# Side-chain swaps in an antibody Fv designed against Ribonuclease 3

The target was the DRBM domain of Ribonuclease 3 from *Ehrlichia chaffeensis*.

Target sequence: DAKTILQELVQGKRLPAPAYHTIDKSGPDHNPTFTVEVRIPSYQAIQATGHNKKLAEQKAASLMLNQIHN

Starting Fv, with VH and VL each numbered sequentially: VH: QVQLQQSGPRLVRPSQTLSLTCAISGDSVSSSTSAWSWIRQSPSRGLEWLGRTYVQNGWWNDYAVSVKSRITVNPDTSRNQFTLQLNSVTPEDTALYYCARELGDGDPVNGAFDYWGQGTLVTVSS VL: QSALTQPASVSGSPGQSITISCTGTSSGGGGRYLVSWYQQHPDKAPKVLLYEVSKRPSGVSSRFSGSKSGNTASLTISGLQAEDQADYHCSSLQSGGIVVFGGGTKLTVL

In silico complex, binder last:
Amino acid sequence: DAKTILQELVQGKRLPAPAYHTIDKSGPDHNPTFTVEVRIPSYQAIQATGHNKKLAEQKAASLMLNQIHN
Amino acid sequence: QVQLQQSGPRLVRPSQTLSLTCAISGDSVSSSTSAWSWIRQSPSRGLEWLGRTYVQNGWWNDYAVSVKSRITVNPDTSRNQFTLQLNSVTPEDTALYYCARELGDGDPVNGAFDYWGQGTLVTVSS
Amino acid sequence: QSALTQPASVSGSPGQSITISCTGTSSGGGGRYLVSWYQQHPDKAPKVLLYEVSKRPSGVSSRFSGSKSGNTASLTISGLQAEDQADYHCSSLQSGGIVVFGGGTKLTVL
């Protein structure tokens, strides 16, 4: 998955593992939307949303992979 | 029960470095579920978060933009404490300084502080 | 600007409910995301009342509740009591892990 791919990529660059932080929770308690930020040293942090933290993290990782490849 | 005990000088001259220490009991500075912050309070600026240190697959630091060029927050795992160093102080750095634990709920960075030290009033004056 | 705006003061009588607002000044990276609320009595450190907008830590009265709509978070104190007279602060976790506090609100219980 995207998180695993991102972790392997940064380890190959001798960088620390990515850090993920929840920065928003919105919507009703029974159907919340989470916003997560992924951080890697020297790269601009990237945010993504999802219905749970795990999904938001996967989306953030996918967007970060796109940033690194560009 | 988590307790935070602060120590350090109360008077610092302009241009010098302000150094404070926060000793932790009831928790570990290297806990992967908590972060450790310095926050100050003054009549003119209210509460102002300065920075944190935490562990998430390695050590991280985050610093407020206003002090980023002058601040270092360091953990000391052997003494179970963390420190604040603020360089090149001016009288505008006069404030009541607190250390605080950032409330963890699986993510050490949460923006909420559930345990606070006793506070150290630091005066920056000639 | 990443500032959080709170009213300077609010007042209420025992038994009433009051609401304190905390509004972000930016819709971009400076808005409020995870909001926390603190009570501070004179000469004491702040005490967390709510985190993640509406969650109460163990030991905090259910009279304190929180909500968020758009860029505004609200702390509601129901059944106001004399000991609720204090300063109240909000904070938010913003992009890059930055934490910002509001200017504080002095609550007077009449």
């Amino acid at each position: 998955d995207a998180k695993t791919i991102l972790q392997e990529l940064v380890q190959g660059k001798r960088l620390p593992a990515p850090a993920y932080h929840t920065i928003d929770k919105s919507g009703p308690d029974h159907n919340p939307t989470f916003t997560v930020e992924v951080r890697i040293p020297s790269y601009q942090a990237i945010q993504a949303t999802g219905h749970n933290k795990k999904l938001a993290e996967q989306k953030a990782a996918s967007l970060m992979l796109n940033q690194i490849h560009n | 029960q988590v307790q935070l005990q602060q120590s350090g000088p109360r008077l610092v001259r302009p241009s010098q470095t302000l150094s404070l220490t926060c000793a932790i009991s009831g928790d570990s500075v290297s806990s992967s579920t908590s972060a450790w912050s310095w926050i100050r309070q003054s009549p003119s600026r209210g509460l102002e978060w300065l920075g944190r240190t935490y562990v998430q697959n390695g050590w991280w630091n985050d610093y407020a933009v206003s002090v980023k060029s002058r601040i270092t927050v360091n953990p000391d795992t052997s003494r179970n404490q963390f420190t604040l160093q603020l360089n090149s102080v001016t009288p505008e750095d006069t404030a009541l300084y607190y250390c605080a634990r950032e409330l963890g709920d699986g993510d050490p960075v949460n923006g909420a502080f559930d345990y606070w030290g006793q506070g150290t009033l630091v005066t920056v004056s000639s | 600007q990443s500032a959080l705006t709170q009213p300077a003061s609010v007042s209420g009588s025992p038994g009433q409910s009051i609401t304190i607002s905390c509004t972000g000044t930016s819709s971009g990276g400076g808005g409020r995301y995870l909001v926390s609320w603190y009570q501070q009595h004179p000469d004491k450190a702040p005490k967390v009342l709510l985190y993640e907008v509406s969650k109460r830590p163990s030991g905090v009265s259910s009279r304190f509740s929180g909500s968020k709509s758009g860029n505004t978070a609200s702390l509601t104190i129901s059944g106001l009591q004399a000991e609720d007279q204090a300063d109240y602060h909000c904070s938010s976790l913003q992009s890059g892990g930055i934490v910002v506090f509001g200017g504080g609100t002095k609550l007077t219980v009449l």

All structures and binding effects described here were computed, and none was measured.

## 1. VL L34F

VL L34, in CDR-L1, lay against target I23 and D24 and shared a backbone hydrogen bond with I23. With phenylalanine there, the modelled interaction became much stronger, and this design became the baseline. F34 kept those contacts and also reached target T22 and K25, while VL Y33 gained a hydrogen bond to target Q47. The broad ring probably covered this strand more fully than leucine could.

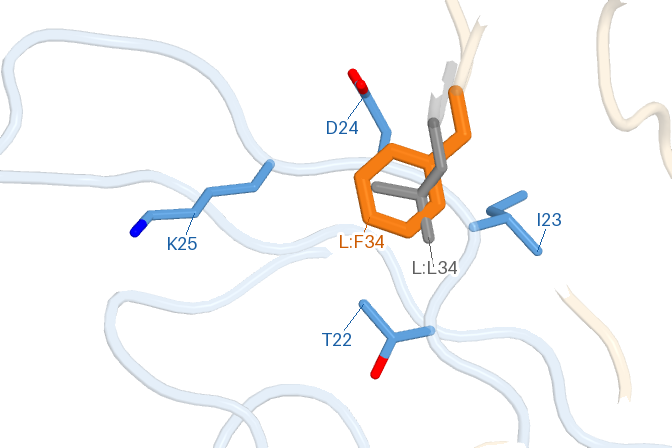
VL L34F beside target T22 to K25, with the old side chain gray, the new one orange and target residues blue. Each close-up shows one of several predicted models, with close polar atoms joined by dashes; the discussion ignores those that don't recur across predictions.

## 2. VL G97W

Tryptophan replaced VL G97, a CDR-L3 residue that only grazed target E37 and R39. The design ranked far below the baseline. W97 contacted target A19, H21, E37 and R39 and hydrogen-bonded to E37, but VH Y54 lost its hydrogen bond to R39. The added bulk may have disturbed an existing polar network.

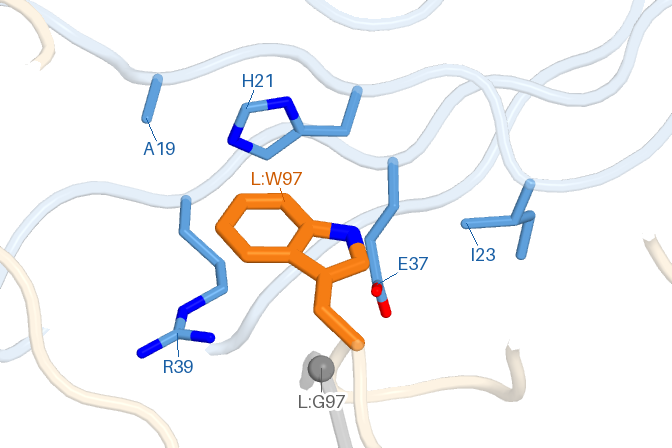
VL G97W with target A19, H21, I23, E37 and R39.

## 3. VL Y33I

VL Y33, in CDR-L1, rested on target I23 and hydrogen-bonded to Q47. The isoleucine variant was expected to be a much weaker binder and was dropped. It could not be placed reliably on the target, so loss of the flat ring and its hydroxyl was only a possible cause.

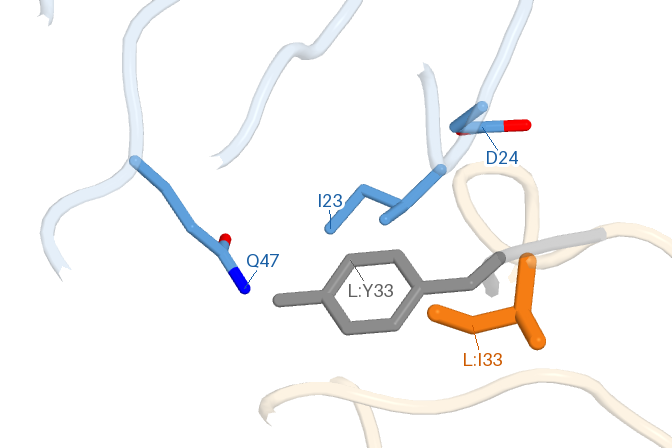
VL Y33I with target I23, D24 and Q47.

## 4. VL F34Q

This swap put glutamine in place of VL F34, which spanned target T22 to K25. The modelled interaction weakened sharply. Q34 retained only the packing and backbone bond with target I23, and VL Y33 lost its contacts with target I23 and Q47. A flexible polar side chain apparently could neither cover the strand nor support its neighbor.

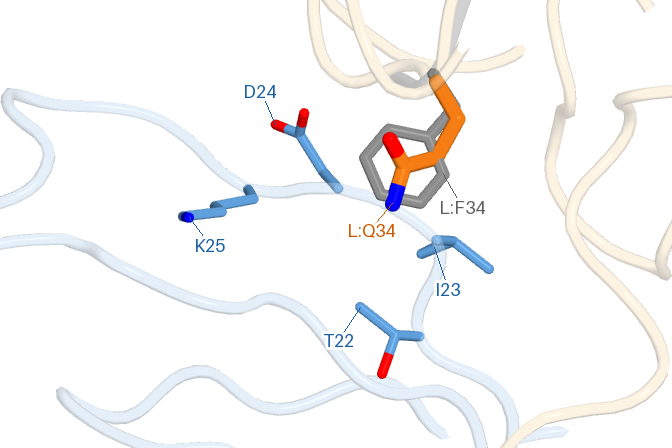
VL F34Q with target T22 to K25.

## 5. VH W60L

VH W60, in CDR-H2, lay across target A19, R39, I40 and P41. Swapping it for leucine gave a design that ranked far lower. L60 merely brushed A19, and VH Q56 lost its packing there, although the VH D105 backbone gained a hydrogen bond to target K53. Leucine was probably too small to span the patch.

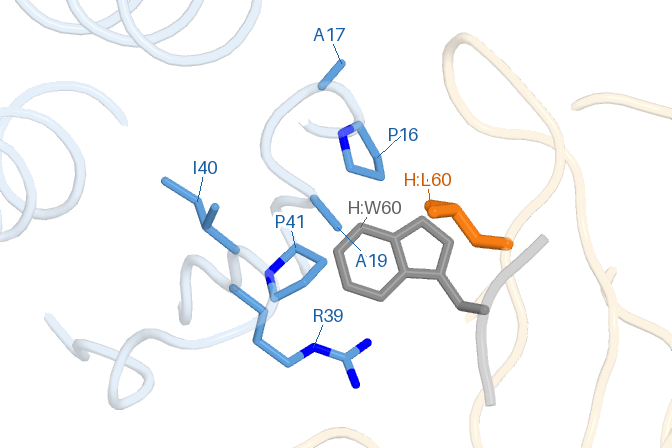
VH W60L near target A19, R39, I40 and P41.

## 6. VH W60F

The same tryptophan, covering target A19 and R39 to P41, was changed to phenylalanine. A much weaker binder was predicted, so W60 stayed. F60 touched A19 and P41 but missed R39 and I40, suggesting that this surface needed the reach of the larger indole ring.

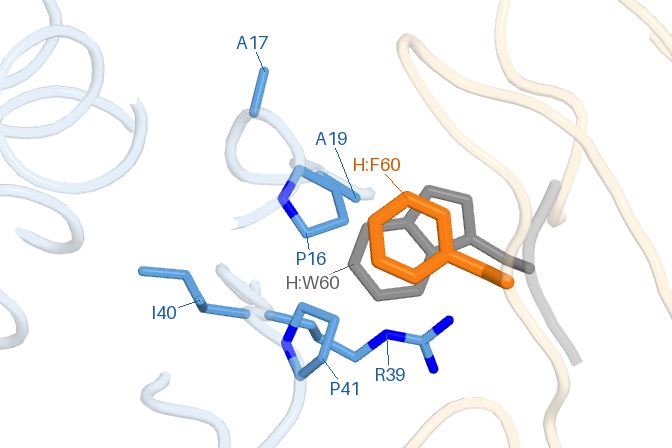
VH W60F near target A19, R39, I40 and P41.

## 7. VL G96A

Alanine replaced VL G96, whose backbone in CDR-L3 hydrogen-bonded to target E37 and R39. The design ranked higher and became the baseline. A96 kept only the bond to E37, so the contacts did not explain the gain. The methyl group may have restrained the loop in a useful shape.

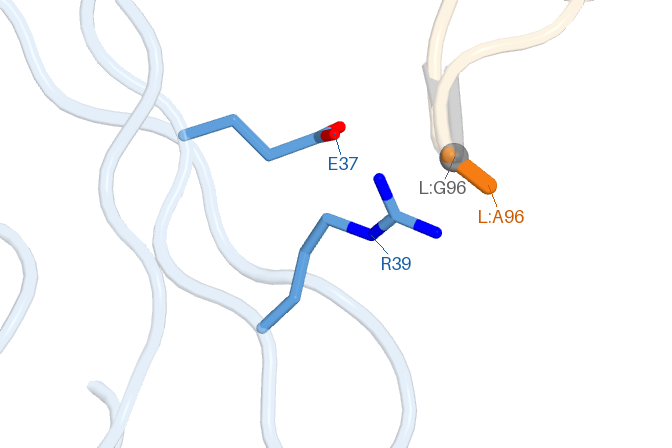
VL G96A with target E37 and R39.

## 8. VH W60Q, VH D107N and VL S95H

Before these swaps, VH W60 covered target A19 and R39 to P41, VH D107 in CDR-H3 hydrogen-bonded to target H21 and the T22 backbone, and VL S95 in CDR-L3 bonded to target E37. The combination ranked far lower and was discarded. No dependable binding geometry emerged. Losing the tryptophan was a plausible contributor, but its effect could not be separated from the others.

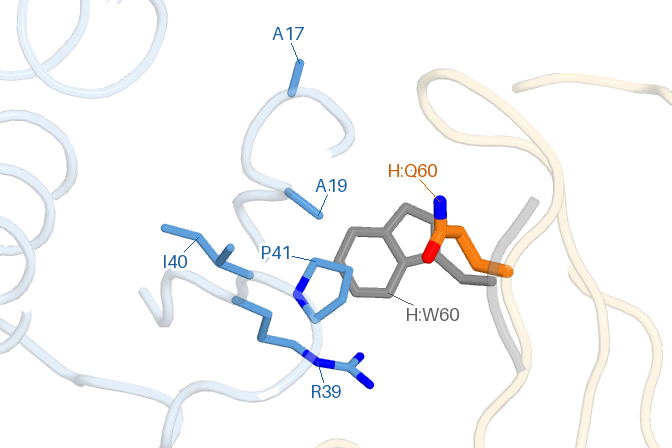
VH W60Q, laid onto the earlier design's pose, near target A19, R39, I40 and P41.

## 9. VH V29I

VH V29, in CDR-H1, had no lasting contact with the target. Isoleucine left the modelled interaction essentially unchanged, and the baseline stood. I29 made no persistent contact either, which probably explained the indifference to an extra carbon.

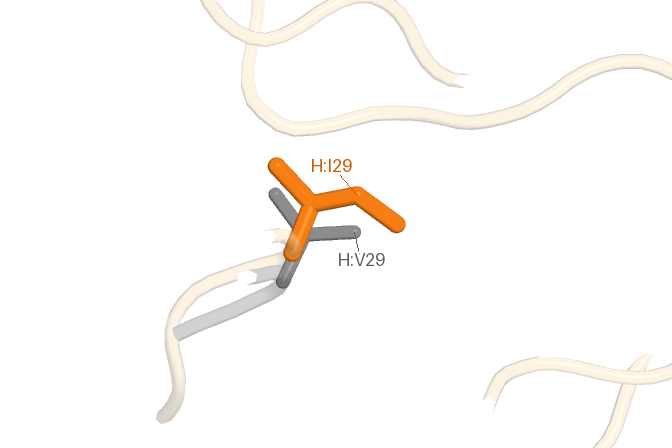
VH V29I, with no target residue near enough to draw.

## 10. VH V109L

VH V109, in CDR-H3, sat against target H21. With leucine in its place, the design was expected to be a weaker binder. L109 still touched H21, and VH Q56 gained a hydrogen bond to it, but VL Y33 and VL L93 lost their packing on target D24 and I23, respectively. The longer side chain may have nudged VL out of its best fit.

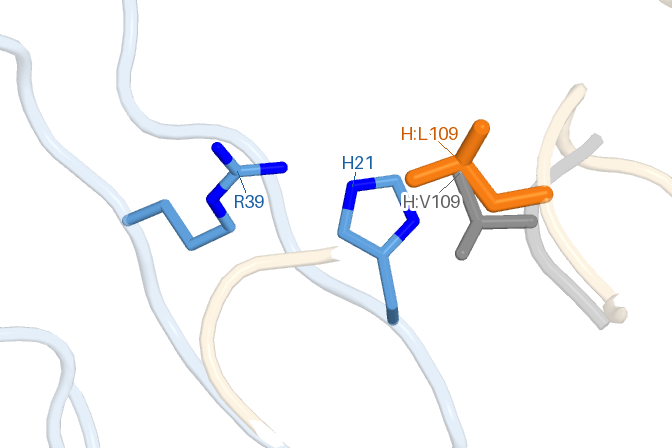
VH V109L with target H21 and R39.

## 11. VL F34S

Serine replaced the VL F34 ring that lay along target T22 to K25. The modelled interaction became much weaker. S34 held no stable contact, even through its backbone, and VL Y33 lost its bond to target Q47. Side-chain packing therefore seemed to help hold the backbone pairing in place.

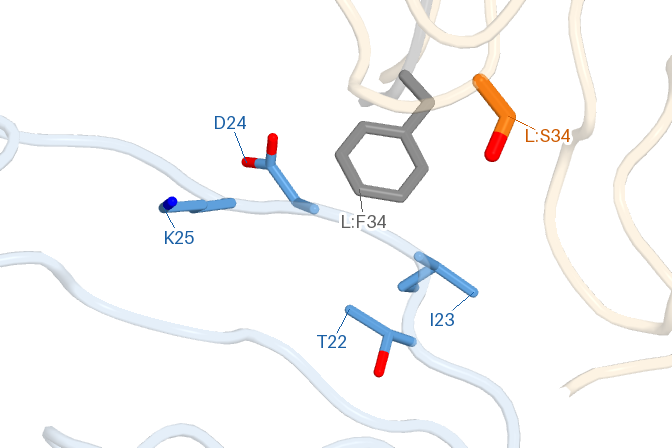
VL F34S with target T22 to K25.

## 12. VH V29I, VH S34G and VL R32N

These swaps altered VH V29 and S34 in CDR-H1 and VL R32 in CDR-L1, none of which consistently touched the target. The design ranked higher, and all three were carried forward. The new residues also lacked steady contacts, and VL Y33 lost its bond to target Q47, so the interface offered no clear explanation. Because V29I alone had been neutral, the gain probably involved one or both of the other swaps, perhaps through loop shape or charge.

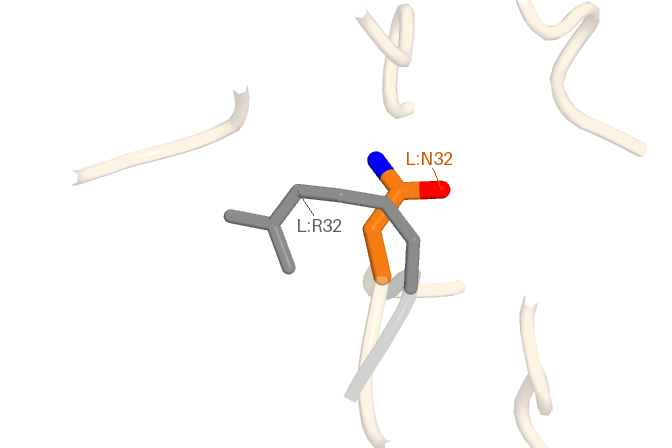
VL R32N, with no target residue near enough to draw.

## 13. VL Y33T

VL Y33, now resting on target I23 and D24, was swapped for threonine. The result ranked below the baseline. T33 kept contact with I23 but not D24, presumably because it was too short to bridge both.

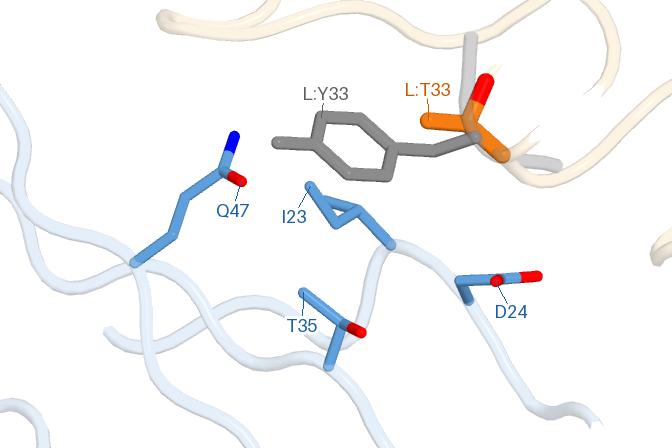
VL Y33T with target I23, D24, T35 and Q47.

## 14. VL F34V, VL S95R and VL A96Y

In the baseline, VL F34 covered target T22 to K25, VL S95 hydrogen-bonded to target E37 and Q47, and the VL A96 backbone bonded to E37. Changing all three was predicted to give a much weaker binder. Its placement on the target was uncertain. Reduced strand coverage, crowding in CDR-L3 or both could have been responsible.

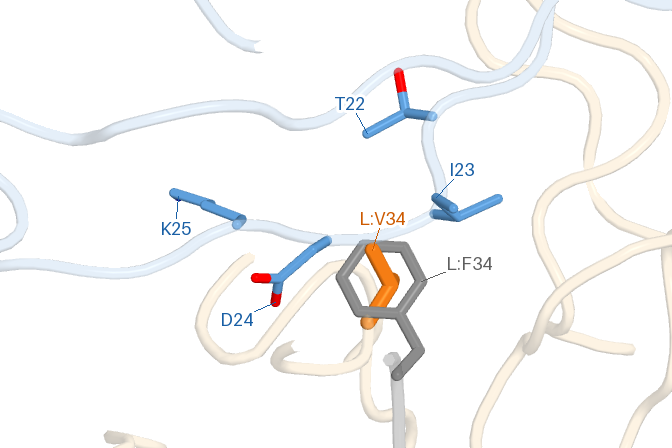
VL F34V with target T22 to K25.

## 15. VH Q56R, VL F34V and VL A96N

These swaps replaced VH Q56, a CDR-H2 residue touching target A19, together with VL F34 on the target's T22 to K25 strand and VL A96 beside target E37. The design ranked far lower. The complex could not be modelled with confidence, and no single swap could be blamed, although removing F34 had been costly before.

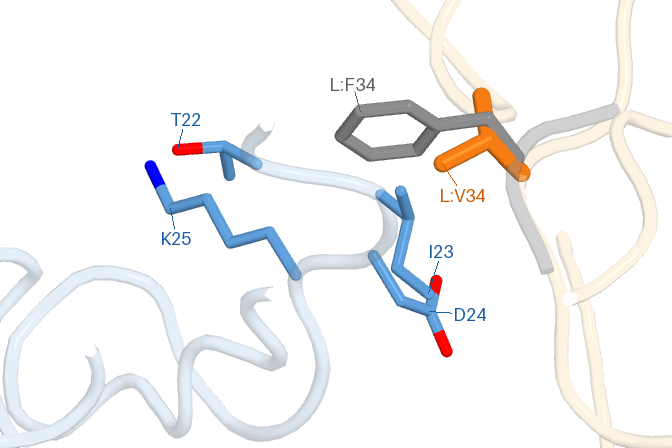
VL F34V, laid onto the earlier design's pose, with target T22 to K25.

## 16. VH V109S, VL F34I and VL A96G

Beforehand, VH V109 touched target H21, VL F34 lay along target T22 to K25, and the VL A96 backbone bonded to target E37. Together the swaps made the modelled interaction much weaker. I34 still covered the strand but lacked the backbone bond to I23, S109 only skimmed target Y20 to T22, and G96 kept the E37 bond.

The Fv also shifted. VH Y54 lost its packing and VH D107 its hydrogen bond at target H21, while CDR-H2 made new contacts with target P16, A17 and A19. A looser hold on H21 and the strand may have caused the decline, but the swaps' separate roles were unresolved.

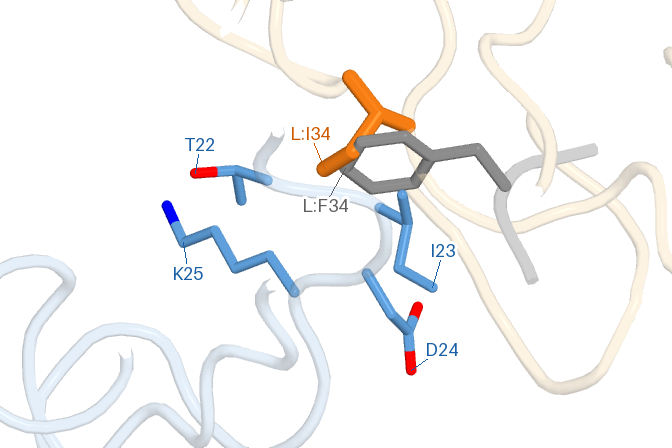
VL F34I with target T22 to K25.

## 17. VL Y33L

Leucine replaced VL Y33, which lay against target I23 and D24. This design was expected to be a much weaker binder and was not kept. L33 made only a glancing contact with D24. Together with the isoleucine and threonine results, this suggested that the ring's shape and reach mattered more than hydrophobicity alone.

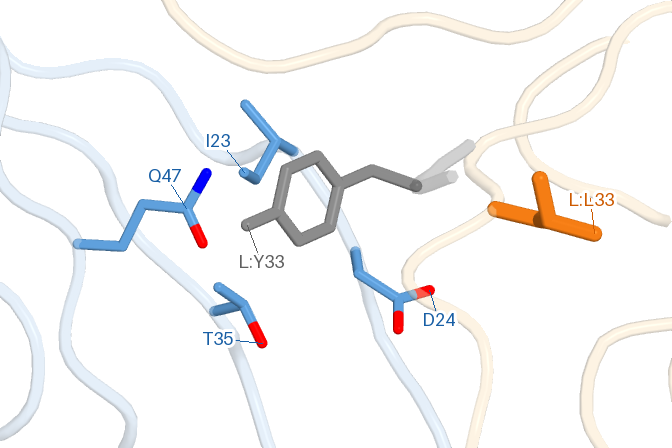
VL Y33L with target I23, D24, T35 and Q47.

## Final design and target preferences

Design 12 was the best overall and ranked far above the start, with a confidently predicted interface. It carried VH V29I and S34G, and VL R32N, L34F and G96A.

Final Fv: VH: QVQLQQSGPRLVRPSQTLSLTCAISGDSISSSTGAWSWIRQSPSRGLEWLGRTYVQNGWWNDYAVSVKSRITVNPDTSRNQFTLQLNSVTPEDTALYYCARELGDGDPVNGAFDYWGQGTLVTVSS VL: QSALTQPASVSGSPGQSITISCTGTSSGGGGNYFVSWYQQHPDKAPKVLLYEVSKRPSGVSSRFSGSKSGNTASLTISGLQAEDQADYHCSSLQSAGIVVFGGGTKLTVL

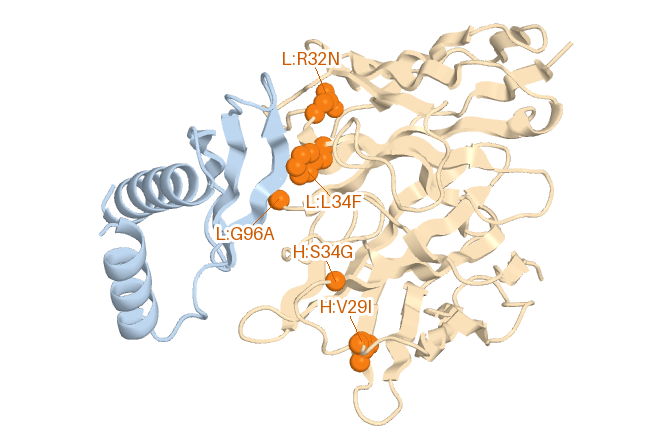
The final complex, with the target pale blue, the binder pale orange and side chains that differ from the start as orange spheres.

The predictions favored aromatic side chains at three positions: phenylalanine at VL 34 along target T22 to K25, with a backbone bond to I23; tyrosine at VL 33 over target I23 and D24; and tryptophan at VH 60 across target A19, R39 and P41. Smaller replacements ranked lower at each.

Elsewhere they favored compact residues, with VL A96 and G97 near target E37 and VH V109 against target H21. The best model also retained polar contacts that were never tested singly: VH Y54 and D107 with target H21, VL S95 with target E37 and Q47, and framework salt bridges from VH D62 to target R39 and VL K68 to target D24. The predictions argued against trimming the aromatic residues or adding bulk at VL 97 or VH 109, even where that bulk created new contacts.